Researcher: The target is the L-rhamnose operon regulatory protein RhaS from Bacillota: MQFGKGILPAKEYLSNGLFSIQNCYSEAESSFNQQLHFHDFYELSLIYEGSSRFLINGSSFVAAAGSLQLIRPSDYHRQMTDTGEYIRYYNLIFRQEVLSNVLLDALEEAVEPFCFQMQEKEMQKMTQLLLELKREQEEKEAFWEKMSADLIEKICILILRKSPKKRQAKEEEIPEAVRRSLVFVRQHYREKIRLSDAAQKAGLSESYFSSVFHACMGVTFSEYMLNYRLSLAKRMLEEGNISSKEVCAACGFFSYSYFLTAFRQKYDISPGTLARSCQSPIKKTYK

The starting design is a 65-residue minibinder: DKVPLFMDYLFQEAEDEEQVQKALDVAKKLDKEEVEKVKEKVYDFYQGDFSDPNVKEILNYLESR

A model of the two together, with the target as the first chain:
């Protein structure tokens, strides 16, 4: 089984946007069909025609009309569409910043992949919500970004209320070790995390974990964790009413000067300047 | 390849002296090309602000190589 080269970044699929929803077609020659990978955004697929299979966290899932999957940034996956097979589906991708921390925690706490076969009425309701989201994206009426976030949160709540399919036996050990470390970061980023802590969770020595993580993800573990914390810090500053010093502590930084350096390096703006620019009561809803 | 391991110790906040010592221990095992690569990354990240004593210690060692 082959691994992709690094995590697929949200910037390449969303630029500076928070989400995108499209009506998609996929077949054996599609780029996602070739290698196991991670991506740093959430991806929801509602299949309405055809059939395929997905490998998610070492388990294979049938994808046919009525199938729904939610792929988390912590899930490694690939599409396994055979020659002559195809699927048509609605595909929603979104950054974690769209969701409240309560929903993010609940999504990442779940052990099983979010894979479902929906009954007809469930399919109709989910399709209606996705089409409403698509209209918001296309029409961009007043408050469309807020409405879109609310629709995505509602979709995630409905997914969390379902019982996902049980996982089968693991097929691949190395991606699972990396996946465990990503889940560990999500659950513990507010605390001091050492390389040894993540390596232990992955079941590997520090040296081997560091090498495997970099080979699999295309970035080092420390870079991944830093970027994870900075992404959440940026989101908190944009929501307003919290100082950069409070955001620093909430995101697990122990040095304010280090936080300022890292934030400015990544975003080319200070946390304080960003917070001031985002305290307007009217967000940039249709620009 | 020891560069990712060095970077994993270094990009953790340098105020942790245990992690700084681990970074130095790895740095002693880097070859000449690896030393130049990690020096470049240190300079790029801190952009000349080496006021942190632990970062200074690491950089002084790398420069001595």
């Amino acid at each position: 089984m082959q691994f992709g080269k690094g995590i697929l970044p949200a910037k390449e699929y969303l630029s500076n946007g928070l989400f995108s929803i499209q009506n998609c077609y996929s077949e054996a020659e599609s780029s996602f069909n070739q290698q196991l990978h991670f991506h740093d955004f959430y991806e929801l697929s509602l299949i309405y025609e055809g059939s395929s299979r997905f490998l998610i966290n070492g388990s294979s899932f049938v994808a046919a009309a009525g199938s729904l999957q939610l792929i988390r940034p912590s899930d490694y996956h690939r599409q396994m569409t055979d020659t002559g097979e195809y699927i048509r589906y609605y595909n929603l991708i979104f950054r974690q910043e769209v969701l409240s921390n309560v929903l993010l925690d609940a999504l990442e706490e779940a052990v099983e992949p979010f894979c479902f076969q929906m009954q007809e009425k469930e399919m109709q309701k989910m399709t209606q919500l996705l089409l409403e989201l698509k209209r918001e994206q296309e029409e961009k009426e007043a408050f469309w970004e807020k409405m879109s976030a609310d629709l995505i949160e509602k979709i995630c709540i409905l997914i969390l209320r379902k019982s996902p399919k049980k996982r089968q036996a693991k097929e691949e050990e190395i991606p699972e070790a990396v996946r465990r470390s990503l889940v560990f970061v999500r659950q513990h980023y507010r605390e001091k995390i050492r390389l040894s802590d993540a390596a232990q969770k992955a079941g590997l020595s520090e040296s081997y974990f560091s090498s495997v993580f970099h080979a699999c993800m295309g970035v080092t573990f420390s870079e991944y964790m830093l970027n994870y914390r900075l992404s959440l810090a940026k989101r908190m500053l944009e929501e307003g009413n919290i100082s950069s010093k409070e955001v620093c502590a909430a995101c697990g930084f122990f040095s304010y000067s280090y936080f300022l350096t890292a934030f400015r390096q990544k975003y080319d703006i200070s946390p304080g300047t960003l917070a001031r620019s985002c305290q307007s009561p009217i967000k940039k809803t249709y620009k | 390849d020891k560069v990712p391991l060095f970077m994993d110790y270094l990009f953790q906040e340098a105020e942790d002296e245990e992690q700084v010592q681990k970074a130095l221990d790895v740095a002693k095992k880097l070859d000449k090309e690896e030393v130049e690569k990690v020096k470049e990354k240190v300079y790029d990240f801190y952009q000349g602000d080496f006021s942190d004593p632990n970062v200074k210690e690491i950089l002084n060692y790398l420069e001595s190589r």

Where do they meet?

Modeller: The binder's first helix lies against target Leu195, Ser210, His214 and Ser222. The following loop reaches target Arg194 and Ser255, and the third helix meets target Leu226 and Tyr258. All structures and effects on binding here are computed predictions, not measurements. Each mutant is compared with the baseline, the best design so far.

Researcher: Is mutating binder Gln12 to Ser and Phe45 to Gln likely to harm binding?

Modeller: Yes, likely harmful. Loop residue Gln12 rests against target Arg194, which serine hardly reaches. Phe45, in the third helix, contacts target Leu226, Tyr258 and Ala262, while glutamine keeps only Tyr258, adding a hydrogen bond there. Either loss could be responsible.

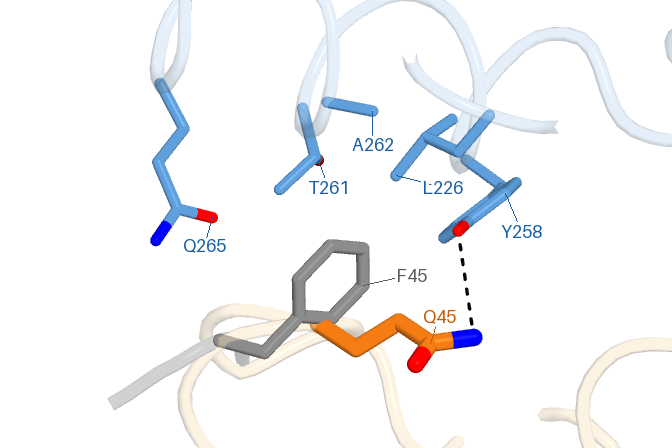
Phe45 to Gln, with the old side chain gray, the new one orange, and target residues including Leu226, Tyr258 and Ala262 blue. In every panel, a dashed line is a polar contact in that particular model; the text follows the consensus of the predictions, so the two can differ.

Researcher: Does Pro4 to Phe raise, lower or preserve binding?

Modeller: It is predicted to preserve it, so proline stays. In the first helix, phenylalanine keeps the contact with target His214 and adds Thr220, but a backbone hydrogen bond to target Ser210 disappears.

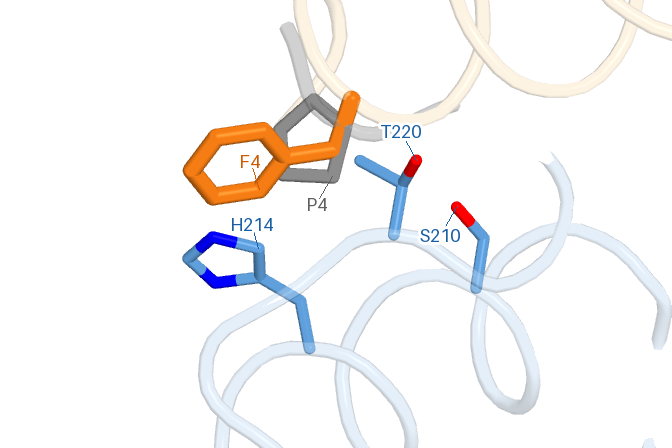
Pro4 to Phe beside target Ser210, His214 and Thr220.

Researcher: Does the Phe11 to Asn mutant bind less or more avidly?

Modeller: About equally, as modelled, and it is not adopted. At the end of the first helix, either residue hydrogen-bonds through its backbone to target Tyr258, a bond that needs no ring. Asparagine also touches target Ser222.

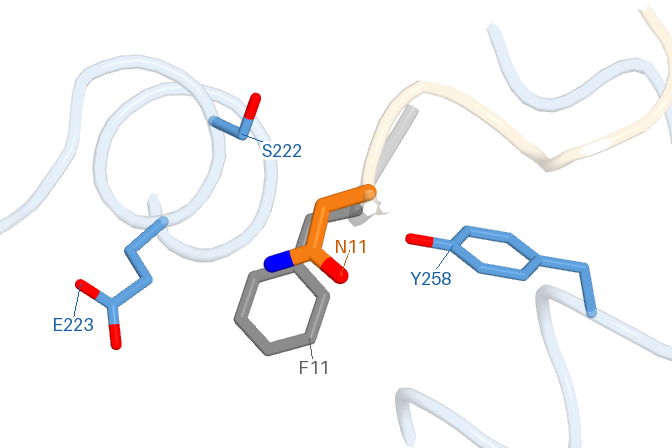
Phe11 to Asn near target Ser222, Glu223 and Tyr258.

Researcher: Would you keep or drop Phe11 to Tyr?

Modeller: Keep it; predicted binding improves, making this the baseline. Tyrosine retains the backbone bond and settles against target Ser222 and Glu223. Its hydroxyl-tipped ring plausibly offers both the reach and the polarity to suit that patch.

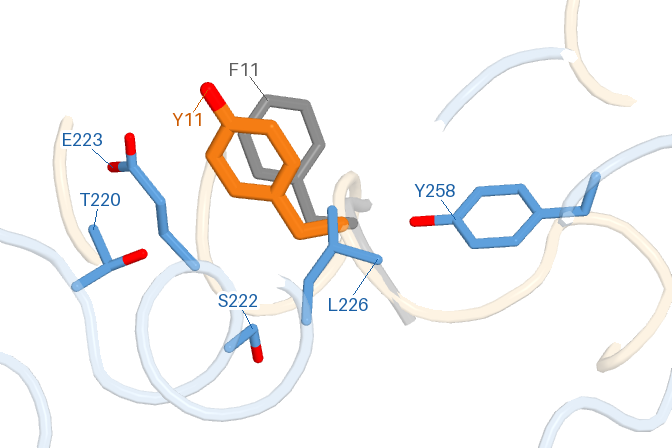
Phe11 to Tyr near target Ser222, Glu223 and Tyr258.

Researcher: Will the target be bound less tightly after Tyr11 to Phe and Glu15 to Asp?

Modeller: Yes, less tightly in the prediction. Restoring phenylalanine gives up target Ser222 and Glu223, undoing the previous gain. In the loop, the shorter aspartate loses Glu15's hydrogen bond to target Ser255, though its own cost is unclear.

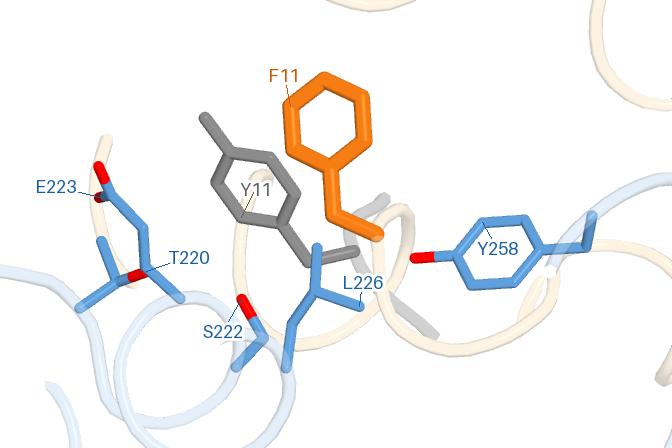
Tyr11 to Phe near target Ser222, Glu223 and Tyr258.

Researcher: Are Glu18 to Asn and Gln47 to Met likely to hurt?

Modeller: Yes, the pair likely harms binding. Neutral asparagine cannot make Glu18's salt bridge from the second helix to target Arg194, and binder Lys22 loses its bridge to target Glu206. At loop position 47, methionine keeps target Gln265 and adds Arg264. The lost charge pairs may outweigh that contact, but neither mutation is isolated.

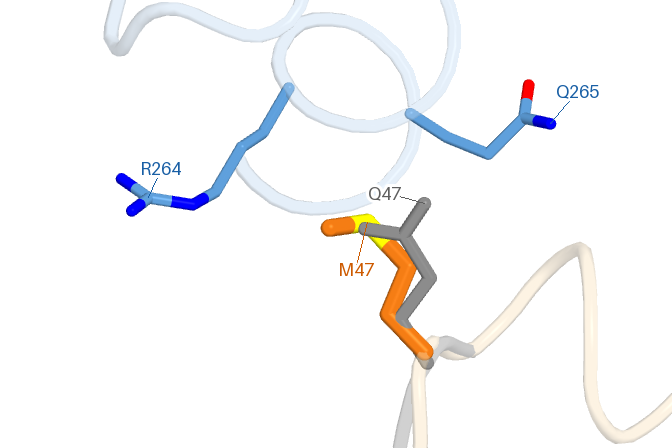
Gln47 to Met beside target Arg264 and Gln265.

Researcher: What does Val20 to Ala do to binding?

Modeller: It preserves computed binding, and the baseline stands. Neither side chain at this second-helix position makes a lasting contact with the target.

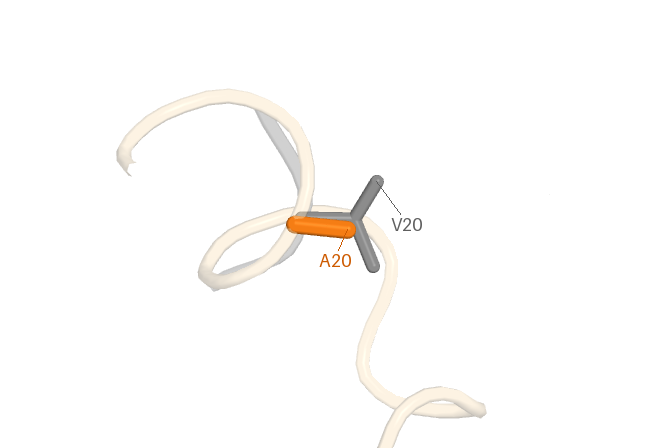
Val20 to Ala, with no target residue close enough to draw.

Researcher: Is the Asp8 to Pro mutant a more or less avid binder?

Modeller: Far less avid, by prediction. From the first helix, Asp8 hydrogen-bonds to target Ser210, Ser222 and the backbone of Phe221 and Ser222, while touching Leu195 and Thr220. Proline lacks both the carboxylate and a backbone amide hydrogen, and tends to distort helices. That explanation is an inference, since the mutant cannot be placed reliably on the target.

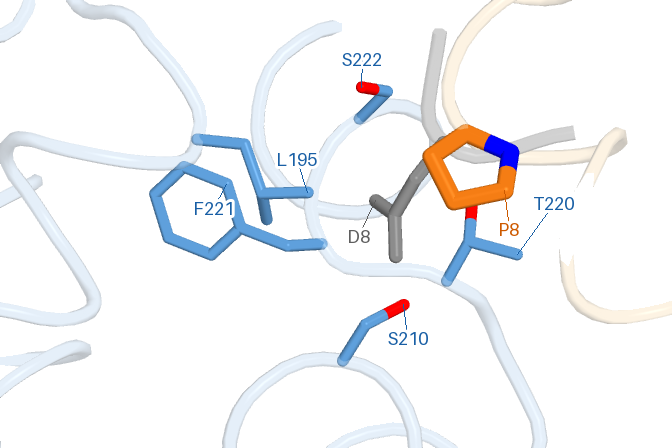
Asp8 to Pro among target Leu195, Ser210, Phe221 and Ser222.

Researcher: Should Pro4 to Asn with Gln12 to Ser be kept or dropped?

Modeller: Dropped; modelled binding suffers. Asparagine gains a hydrogen bond to target His214 and a contact with Thr220. In this baseline Gln12 hydrogen-bonds to target Ser222, which serine only grazes. Lost reach at position 12 is a plausible but unproven cause.

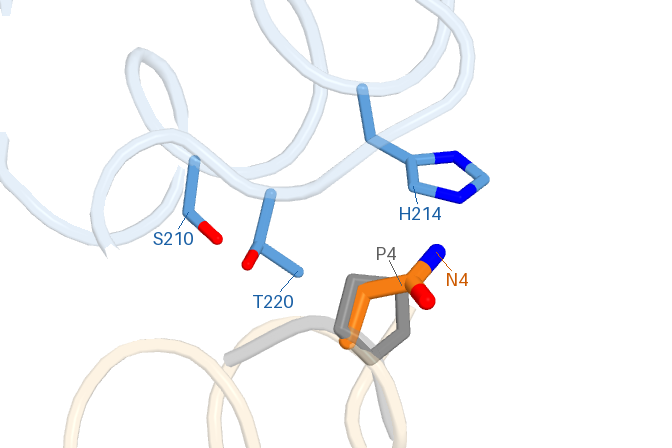
Pro4 to Asn beside target Ser210, His214 and Thr220.

Researcher: Is binding looser after Gln12 to Ser and Phe45 to Tyr?

Modeller: Yes, it is predicted to be much looser. Position 12 again loses its bond to target Ser222. Tyr45 hydrogen-bonds to target Tyr258 but leaves Leu226, Ala262 and Gln265, all of which phenylalanine touches in this baseline. A hydroxyl may fit poorly in that largely nonpolar patch.

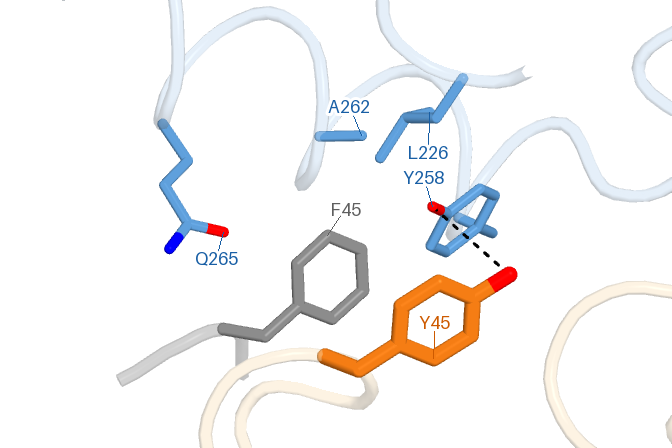
Phe45 to Tyr near target Leu226, Tyr258, Ala262 and Gln265.

Researcher: Is Val20 to Ala with Glu40 to Lys likely to be harmful?

Modeller: No, likely beneficial, and both enter the baseline. Neither position steadily touches the target before or after, so contacts do not explain the gain. Since Val20 to Ala alone is neutral, the third-helix lysine probably matters, alone or in combination.

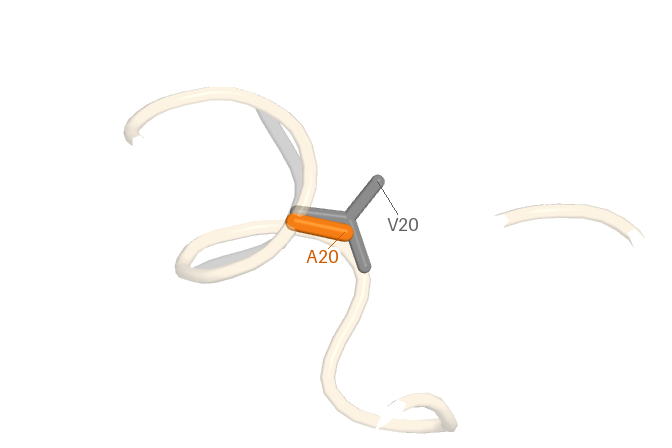
Val20 to Ala, with no target residue within drawing distance.

Researcher: Do Gln12 to Ser and Phe45 to Asn raise, lower or preserve binding?

Modeller: They lower predicted binding sharply. Both positions disengage, losing the bond to target Ser222 and the packing around target Leu226 and Tyr258. Small, polar asparagine seems a poor replacement for a broad hydrophobic ring.

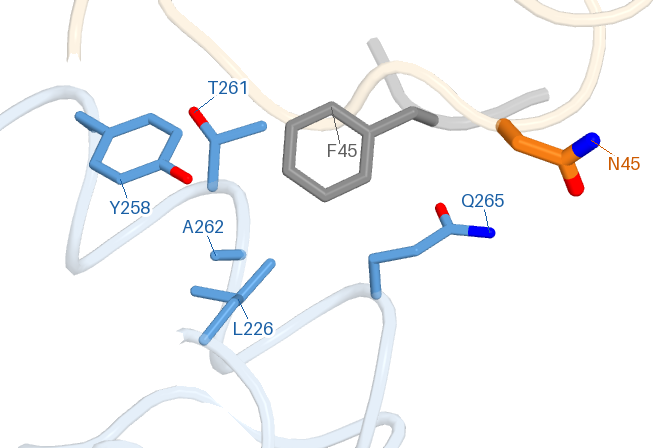
Phe45 to Asn near target Leu226, Tyr258 and Ala262.

Researcher: How avidly does a mutant with Tyr11 to Ser and Phe45 to Val bind?

Modeller: Far less avidly than the baseline, as computed. Serine loses tyrosine's contacts with target Ser222, Glu223 and Tyr258. Valine is hydrophobic but apparently too short for Phe45's patch, merely brushing target Gln265. Binder Gln12 also loses its hydrogen bond, and the cost cannot be divided between the mutations.

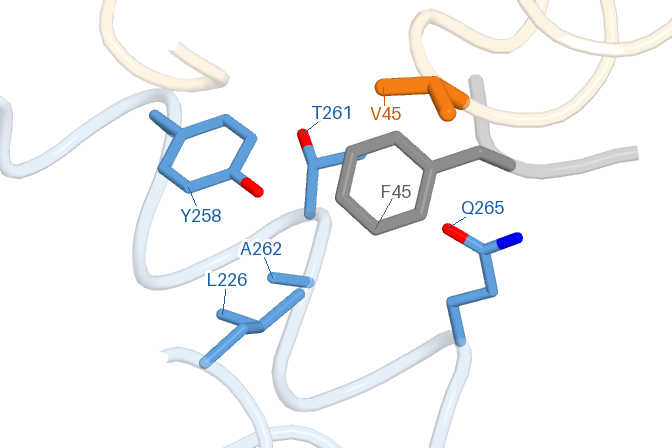
Phe45 to Val near target Leu226, Tyr258 and Gln265.

Researcher: Would you keep Glu15 to His?

Modeller: Drop it; binding is expected to suffer. Histidine still hydrogen-bonds to target Ser255 and also leans against it, so the contacts leave this unexplained. Glutamate's negative charge may matter.

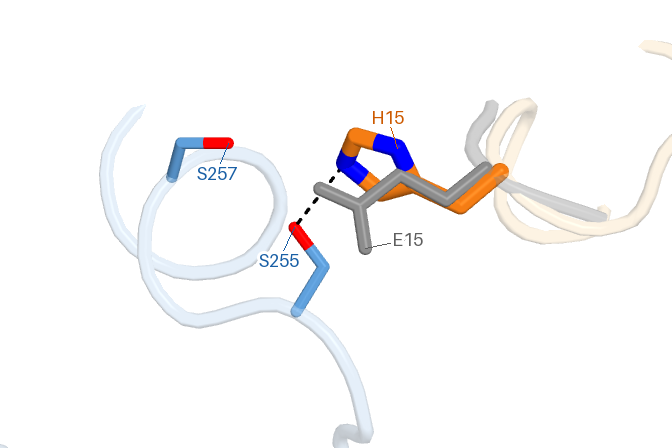
Glu15 to His beside target Ser255 and Ser257.

Researcher: Will the target be held less tightly after Pro4 to Ser?

Modeller: No, about as tightly in the prediction, so the baseline keeps proline. Serine rests against target His214 as proline does, suggesting that this contact does not depend on a ring.

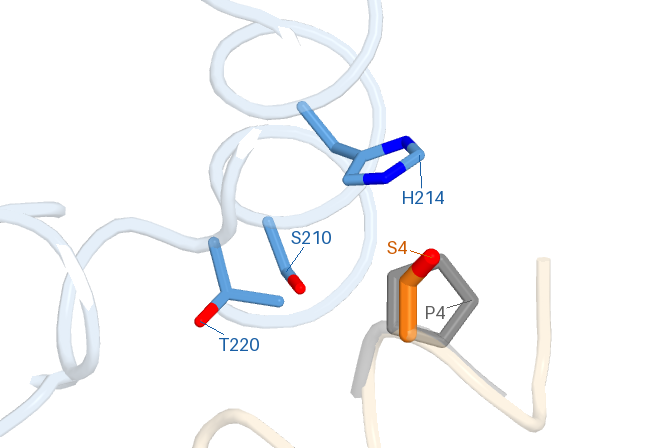
Pro4 to Ser beside target Ser210, His214 and Thr220.

Researcher: Are Ala14 to Met and Leu59 to Val likely to harm binding?

Modeller: No, the pair is predicted to help, and both carry forward. Loop residue Ala14 skims target Tyr258, whereas methionine has no stable target contact, nor does either residue at position 59 in the fourth helix. Binder Asp16 gains packing against target Lys192, perhaps through a loop adjustment, but the cause remains uncertain.

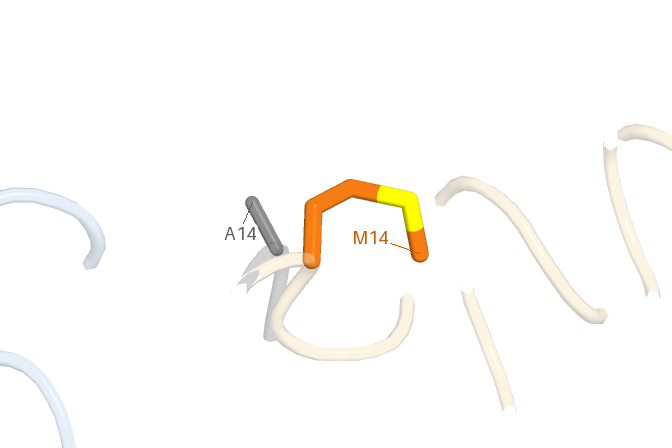
Ala14 to Met, with no target residue near enough to show.

Researcher: Which design is best overall?

Modeller: The one combining Phe11 to Tyr, Ala14 to Met, Val20 to Ala, Glu40 to Lys and Leu59 to Val. Its interface is confidently modelled, and its predicted binding is far better than the starting design's: DKVPLFMDYLYQEMEDEEQAQKALDVAKKLDKEEVEKVKKKVYDFYQGDFSDPNVKEIVNYLESR

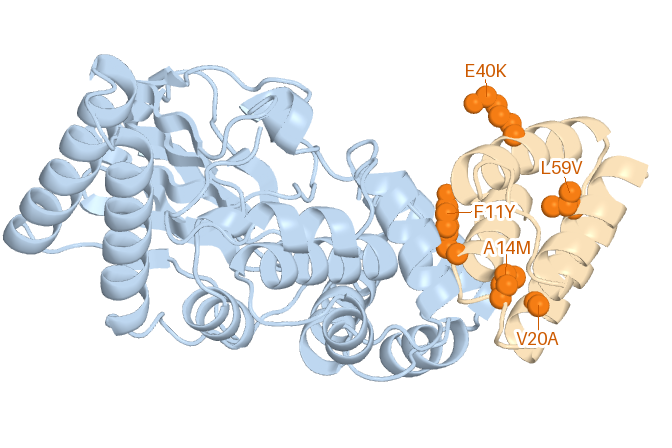
The final complex, with the target pale blue, the binder pale orange and side chains that differ from the start as orange spheres.

Researcher: What does this target want from a binder?

Modeller: The predictions favor aspartate at binder position 8, hydrogen-bonding around target Ser210 and Ser222, and tyrosine at 11 against target Ser222 and Glu223. They prefer glutamate at 15, beside target Ser255. Paired mutations also point to phenylalanine at 45 on the target's Leu226, Tyr258 and Ala262 patch, a long polar glutamine at 12, and an acid at 18 facing target Arg194. Binder Tyr9, Glu13, Asp16 and Lys22 supply further polar contacts, though no mutant tests them.

Position 4 tolerates phenylalanine or serine, and mutations away from the contacts can improve predicted binding. The predictions argue against proline at 8, histidine at 15 and, with less certainty, serine at 12 or smaller or more polar residues at 45.